Mutating a minibinder against a clostridial O-methyltransferase

The target is an O-methyltransferase from Clostridia.

Target sequence: MENNFTYAHNDTSSGERITPTAQFNIPRVNEKINSLRQSAFARGIPTADDETLSFLITVLSAVKPERILELGTAVGVSGAVMLDVCVGAQLTTVEREEAFYDEALKNFAAFGFTARVNAVLGDAGEVIGGLEGEFDFIFLDCAKVQYVKYLPRLKKLLKRGGVLFADDVLLYGWITGEVEIPKKRKMLAAHVKEYIDAVTSDGELFTTVVNCGDGVALSVKK

Starting binder sequence: SREIIRYLLRMIYRLLANKADKLSDEQLRELQQMRKALKSMLANGGNDEEVIRAVERFFENFEREQ

Here is the predicted structure of the unmutated complex.
């Protein structure tokens, strides 16, 4: 394997997997929320990268949702961004890990969002089974292996014209074939491929898979 | 500083491309967050020494476990 770090011999783009457009996709995030985001990066806590977050903000600004569902609260970064961008929106957000959930509640309170958030501690599959009504926007950022399992229920929760935004659907090049799928990750990749197949072939959805960040499947319900 | 960030980011991509099967779920998650942080630093001109050292320590520990 190449390990001499010389850029002259094999620097095609693999060592700089920053697209030429990365400088244009720097998200505009409220200063206090961005401070939380930078803390999450330093702590190794899951949060969206620059390109994905920039794209999310742009889509939200066009859709202007009133009711948002998020699967995967983590410590509340993306939830807070969505509430900040979508003035007046209500957020339902689901987190399985109690420590993240507790921290997210404190963060939402610190940003003044408590009255606009229904934060739920629980398994996403169980929680979505009990939700009522419809959502204008669904941000899917939980365990990727579960996306295809949740899809039938998420479609029912999605309002006509609503948007389903699924993050991390290209899995670091595994789904596109750019990188060989590791043996112990074949099941994960298979389920994510199944999700992509399901949303791109679904007669009730308009879907585009965008090579943004680690891949986004953007679906609009007809 | 940007040279070090680019070097570490390349190391991460090579690890993901060639040895991802040897990563635990926790290591993969940790590595992905460090990758996102390095990408952000490179795009925005930042330099977070704590992140850089965390990445270096990750590789030291990973190699020791091999």
């Amino acid at each position: 394997m190449e390990n001499n770090f010389t850029y002259a011999h094999n620097d095609t783009s693999s060592g700089e997997r920053i697209t030429p457009t990365a400088q244009f996709n720097i998200p505009r995030v409220n200063e206090k929320i961005n401070s939380l985001r930078q803390s999450a990066f330093a702590r190794g806590i899951p949060t969206a990268d620059d390109e994905t977050l920039s794209f999310l903000i742009t889509v939200l600004s066009a859709v202007k949702p009133e009711r948002i569902l998020e699967l995967g609260t983590a410590v509340g970064v993306s939830g807070a961004v969505m509430l900040d961008v979508c003035v007046g929106a209500q957020l339902t957000t689901v987190e399985r890990e109690e420590a993240f959930y507790d921290e997210a509640l404190k963060n939402f309170a610190a940003f003044g969002f408590t009255a606009r958030v229904n934060a739920v501690l629980g398994d996403a599959g169980e929680v979505i089974g009990g939700l009522e009504g419809e959502f204008d926007f669904i941000f899917l950022d939980c365990a990727k292996v579960q996306y295809v399992k949740y899809l039938p229920r998420l479609k029912k929760l999605l309002k006509r014209g609503g948007v389903l935004f699924a993050d991390d659907v290209l899995l670091y090049g595994w789904i596109t074939g750019e990188v060989e799928i590791p043996k112990k990750r074949k099941m994960l990749a298979a389920h994510v491929k199944e999700y992509i197949d399901a949303v791109t072939s679904d007669g009730e959805l308009f879907t585009t898979v965008v090579n943004c960040g680690d891949g986004v499947a953007l679906s609009v319900k007809k | 500083s940007r040279e070090i960030i680019r070097y570490l980011l390349r190391m991460i991509y090579r690890l993901l491309a060639n040895k991802a099967d040897k990563l635990s779920d926790e290591q993969l998650r940790e590595l992905q967050q460090m990758r996102k942080a390095l990408k952000s630093m490179l795009a925005n001109g930042g330099n977070d020494e704590e992140v850089i050292r965390a990445v270096e320590r990750f590789f030291e520990n990973f190699e020791r476990e091999q």

Every structure here is a computed model, and every effect on binding is predicted from the modelled interface rather than measured.

1. Q: The parent, meaning the best design so far, is initially the starting binder. Its R6, in helix 1, makes no consistent target contact. Is R6E predicted to weaken the interaction?
A: No, the modelled interaction is essentially unaffected, and the parent stays. E6 finds no regular partner either, which may explain why the charge reversal is tolerated.

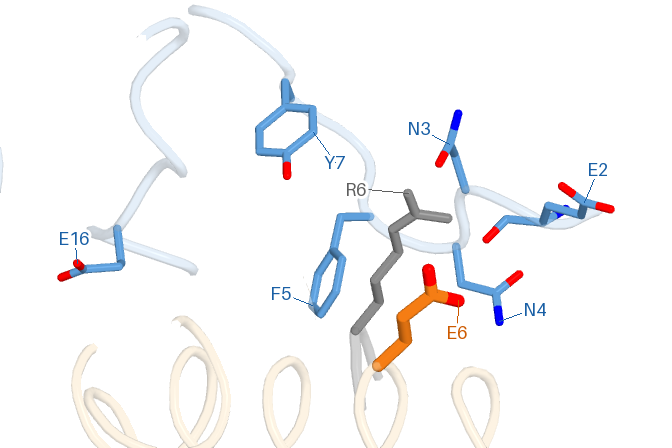
R6E near target E2, N3, N4, F5, Y7 and E16, with the old side chain gray, the new one orange and target residues blue. In every panel, a dashed line is a polar contact in that particular model; some don't hold up in repeat predictions, and the text doesn't count them.

2. Q: Binder Y7, also in helix 1, has no lasting contact with the target. Does Y7R improve predicted binding?
A: No, it is neither better nor worse, and Y7 stays. Arginine also remains unengaged, suggesting that this position contributes little to the interface.

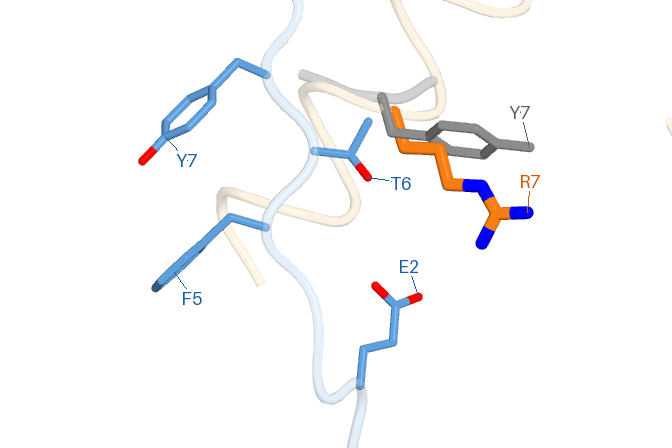
Y7R near target E2, F5, T6 and Y7.

3. Q: Binder N44, in helix 2, rests against target I26. Up, down, or flat: predicted binding after N44K?
A: Up, and this design becomes the parent. K44 keeps the I26 contact, while binder A43 now meets target A22. Lysine's longer hydrocarbon stem may suit the nonpolar isoleucine better than a short amide does.

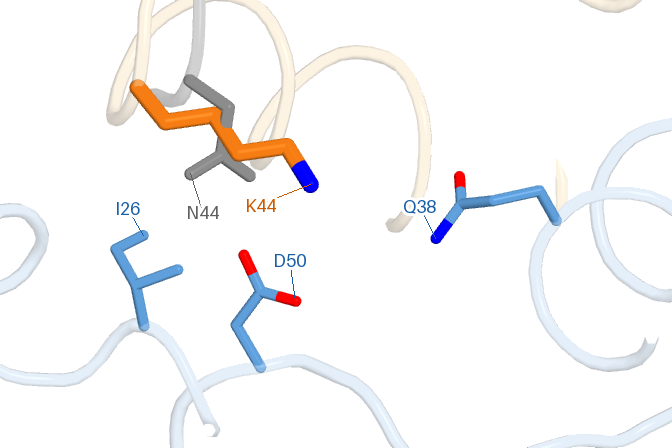
N44K with target I26, Q38 and D50.

4. Q: Binder Q32, in helix 2, lies against target Y172. Is Q32F expected to weaken the interaction?
A: Yes, greatly, so Q32 stays. The variant cannot be placed reliably on the target, leaving its contacts unknown. Possibly a rigid ring without hydrogen-bonding groups fits poorly where a flexible amide sits.

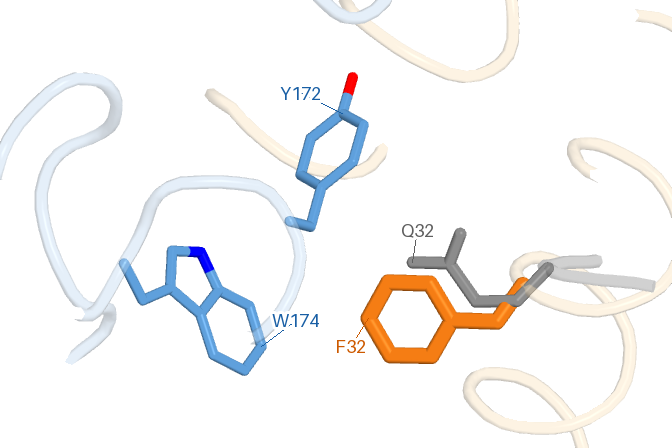
Q32F with target Y172 and W174.

5. Q: Binder K36, in helix 2, contacts target F41 and D49 and hydrogen-bonds to the backbone of T47. Is K36T an improvement in predicted binding?
A: No, a large regression, and K36 is retained. No dependable binding arrangement emerges. Threonine is probably too short to reach that backbone, and it removes a positive charge from an acidic neighbourhood.

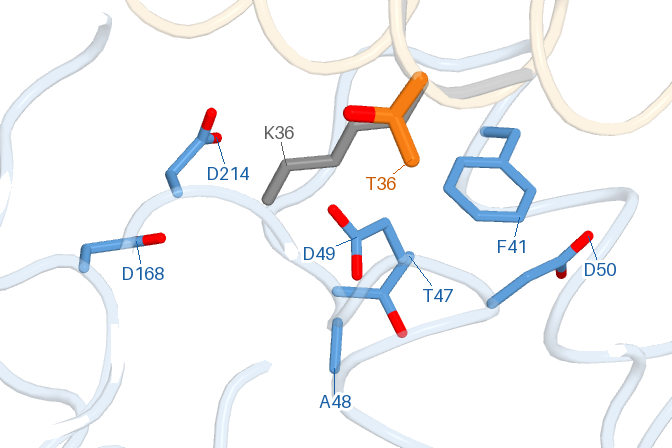
K36T laid onto the parent's pose, with target F41, T47, D49, D168 and D214.

6. Q: Binder Y13, in helix 1, sits against target G15. Up, down, or flat: modelled binding after Y13R?
A: Down, so the parent stands. R13 hydrogen-bonds to target S13 and touches G15 and E16. Elsewhere, binder A20 loses its backbone hydrogen bond to target R185, and binder E50 loses contact with target A42. These losses may outweigh the local gains.

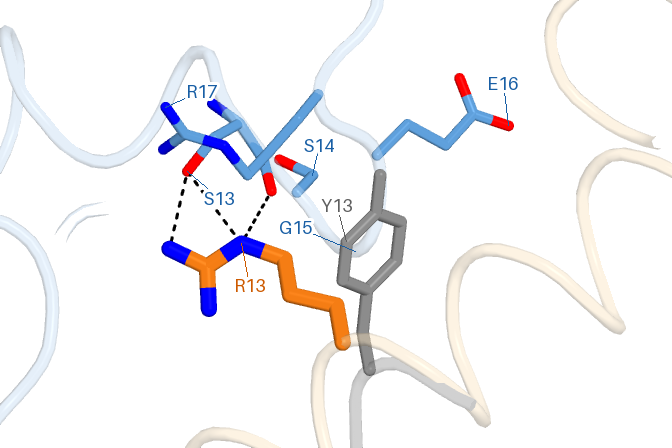
Y13R with target S13, S14, G15, E16 and R17.

7. Q: Binder E30, in helix 2, only grazes target G44. Does E30N weaken the predicted interaction?
A: Yes, and the mutation is dropped. N30 grazes G44 too, so the contacts do not explain the decline. Asparagine's poorer helix-forming tendency might contribute.

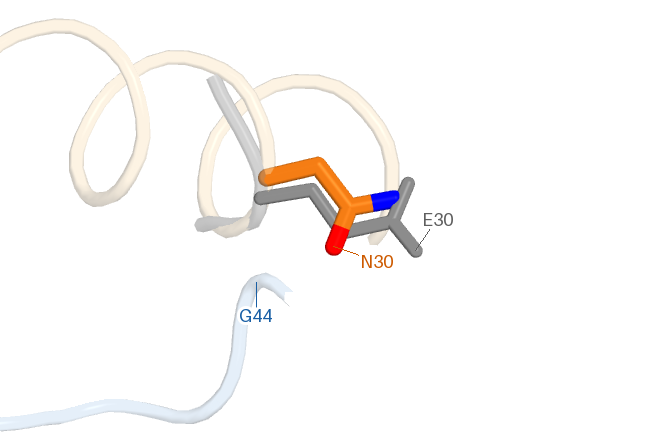
E30N beside target G44.

8. Q: Binder D48, in the loop before helix 3, brushes target Q38. Does D48A represent an improvement in computed binding?
A: No, a regression, and D48 stays. The variant's placement on the target is uncertain. With so little direct contact to lose, the aspartate may matter for shaping the loop or stabilizing the start of the helix.

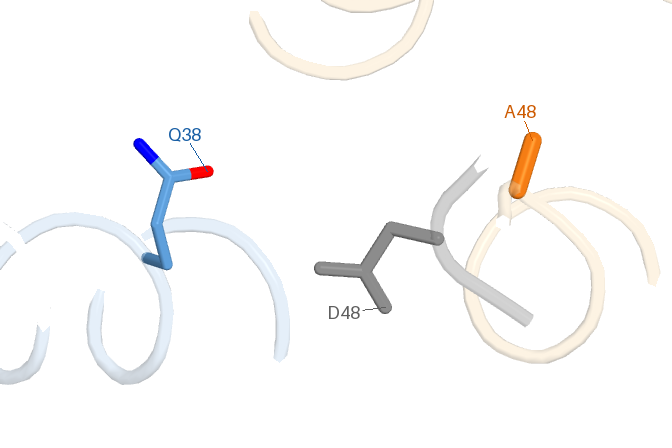
D48A beside target Q38.

9. Q: Binder K39, in helix 2, lightly touches target R17 and I18. Up, down, or flat: predicted binding after K39R?
A: Down, and K39 is kept. R39 forms a salt bridge with target E51, but the backbone of binder A20 loses its hydrogen bond to target R185. The new charge pair may come at the expense of fit elsewhere.

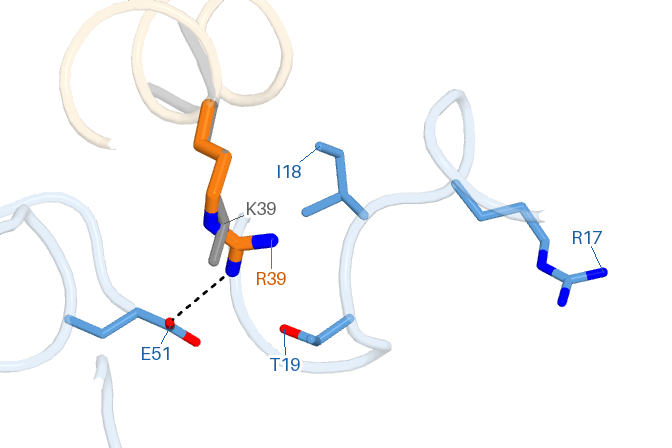
K39R with target R17, I18, T19 and E51.

10. Q: In the current parent, R6 in helix 1 forms a salt bridge with target E16, L42 in helix 2 contacts target I18, and loop residue D48 skims target Q38. Does R6D+L42V+D48E weaken the modelled interaction?
A: Yes, and none is carried forward. D6 and E48 lack consistent contacts, while V42 still meets I18. Binder R35 gains a salt bridge to target E16, and binder A20 loses its backbone bond to target R185. No single mutation can be blamed.

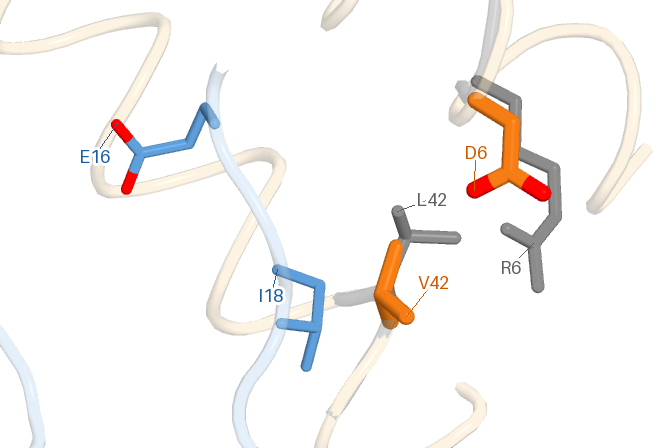
R6D+L42V with target E16 and I18.

11. Q: Binder A43, in helix 2, nestles against target A22. Does A43N improve predicted binding?
A: No, it is a regression, so A43 stays. N43 touches target I26 and hydrogen-bonds to D50, and binder S40 reaches target F41. However, binder A20, L42 and E50 lose contacts, and binder K44 approaches the similarly charged target R37. Accommodating the larger side chain may disturb the wider interface.

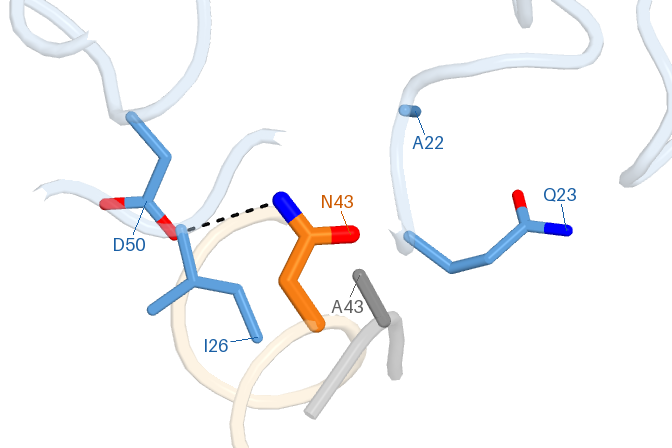
A43N with target A22, Q23, I26 and D50.

12. Q: Binder A37, in helix 2, presses against target F41. Up, down, or flat: computed binding after A37G?
A: Up, giving a new parent. G37 hardly reaches F41, but binder A54 gains contact with target A42. Although glycine usually destabilizes helices, removing the methyl group may let neighbouring surfaces settle closer.

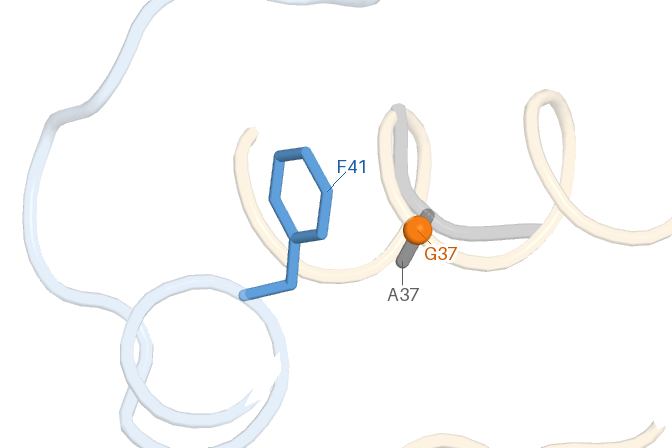
A37G beside target F41.

13. Q: Binder K44, in helix 2, leans on target I26. Is K44D predicted to weaken the interaction?
A: Yes, and K44 remains. D44 still touches I26, so the contacts alone give no explanation. Lysine outperforms both asparagine and aspartate, suggesting that its length or positive charge helps.

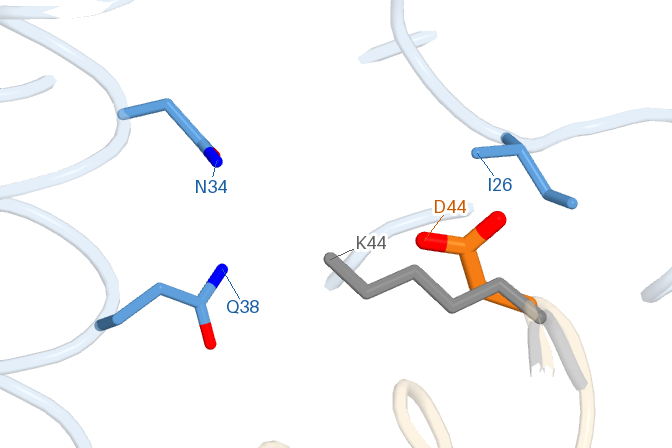
K44D with target I26, N34 and Q38.

14. Q: Binder Q33, in helix 2, lies along target G44, I45 and P46 and hydrogen-bonds to the T47 backbone. Is Q33T an improvement in modelled binding?
A: Yes, an improvement, and it becomes the parent. T33 contacts target F41, G44 and I45, and binder V51 also reaches F41. The compact, branched threonine may allow a closer fit around that ring.

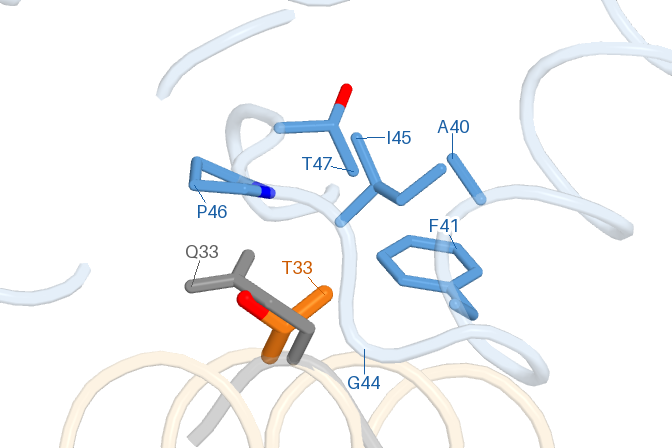
Q33T with target F41, G44, I45, P46 and T47.

15. Q: Binder E30, in helix 2, now rests against target G44. Up, down, or flat: predicted binding after E30D?
A: Down, so E30 stays. D30 keeps both the contact and the charge, so neither explains the result. Aspartate and asparagine are both shorter and poorer helix formers than glutamate, which could account for both declines here.

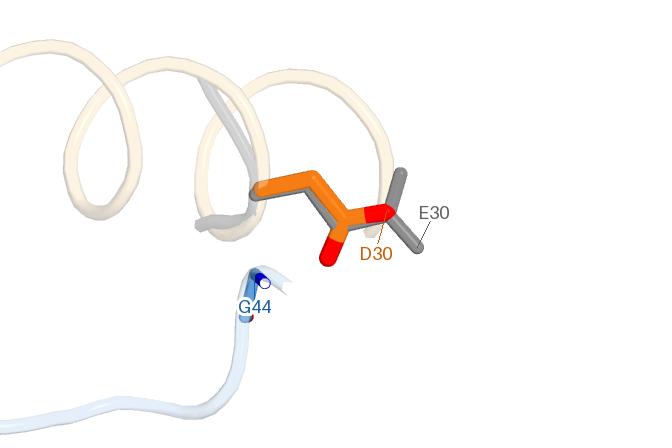
E30D beside target G44.

16. Q: Binder A20, in helix 1, touches target P182 and bonds through its backbone to R185. In helix 2, binder L28 brushes target W174 and R185, and binder M34 skims target F41, A42 and G44. Does A20S+L28F+M34Y weaken the predicted interaction?
A: No, the modelled interaction tightens, and all three enter the parent. S20 keeps the backbone bond and adds a side-chain hydrogen bond to R185. F28 fits against target Y172, W174, R185 and L188, while Y34 meets G44. Binder Y13 and R14 gain contacts with target Y172 and E16 respectively, though binder S24, E30 and A54 lose contacts. Aromatic packing and the added hydroxyl at position 20 plausibly help, but their contributions cannot be separated.

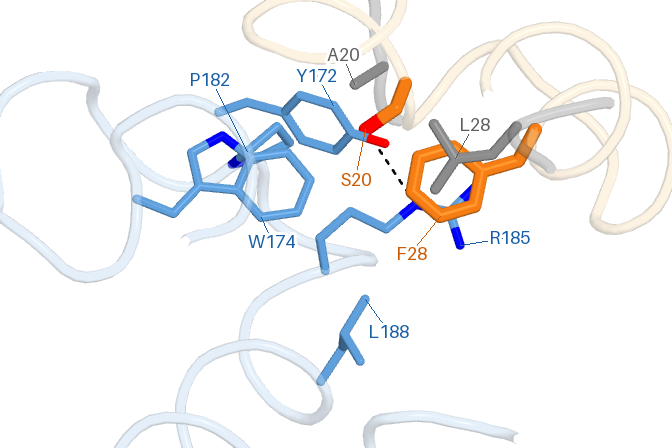
A20S+L28F with target Y172, W174, P182, R185 and L188.

17. Q: Binder loop residue D48 still makes only glancing contact with target Q38. Does D48W improve predicted binding?
A: No, a regression, and the parent stands. W48 finds no stable partner, and the binder shifts. Its S20 meets target P182, but its Y13 and R14 lose their newly gained interactions, and its K44 nears the positive target R37. This again suggests a structural role for the aspartate.

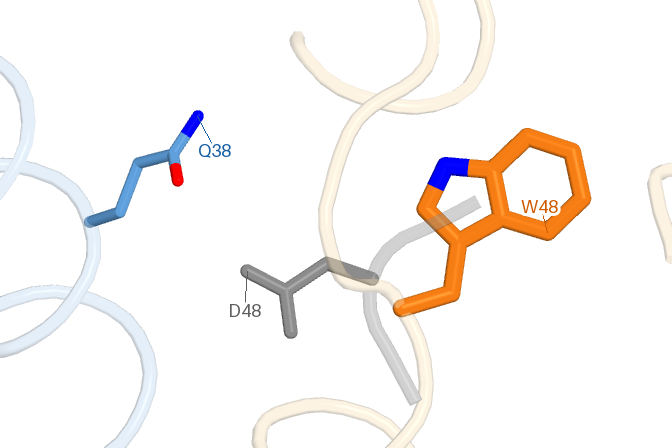
D48W beside target Q38.

The best design overall is design 16, carrying A20S+L28F+Q33T+M34Y+A37G+N44K. It is predicted to bind far better than the starting binder, and its interface is modelled with confidence.

Final sequence: SREIIRYLLRMIYRLLANKSDKLSDEQFRELQTYRKGLKSMLAKGGNDEEVIRAVERFFENFEREQ

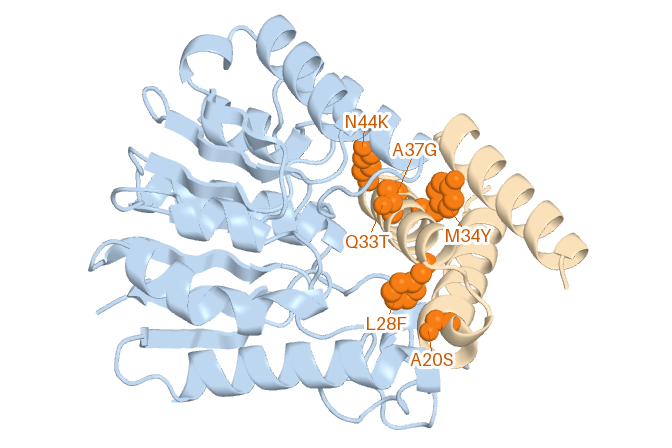
The final complex, with the target pale blue, the binder pale orange and side chains that differ from the start as orange spheres.

The predictions favor an interface built around binder helix 2. Its most sensitive tested positions are Q32, whose amide hydrogen-bonds to target Y172, and K36, whose long, positive side chain reaches target F41, D49, D168 and the T47 backbone. Near target F41, they favor small residues, binder T33 and G37. Farther along, small A43 suits target A22, and long K44 suits target I26.

Binder S20, F28 and Y34 are favored as a set, placing a hydroxyl at target R185 and aromatic rings against target W174 and G44. Binder D21 and D25, never varied, engage the target's basic stretch from K183 to R185.

The predictions also favor keeping binder Y13, E30, K39 and D48. They argue against phenylalanine at 32, shorter side chains at 30, 36 or 44, and substitutions such as Y13R, K39R and A43N, which gain a local polar bond while losing contacts elsewhere.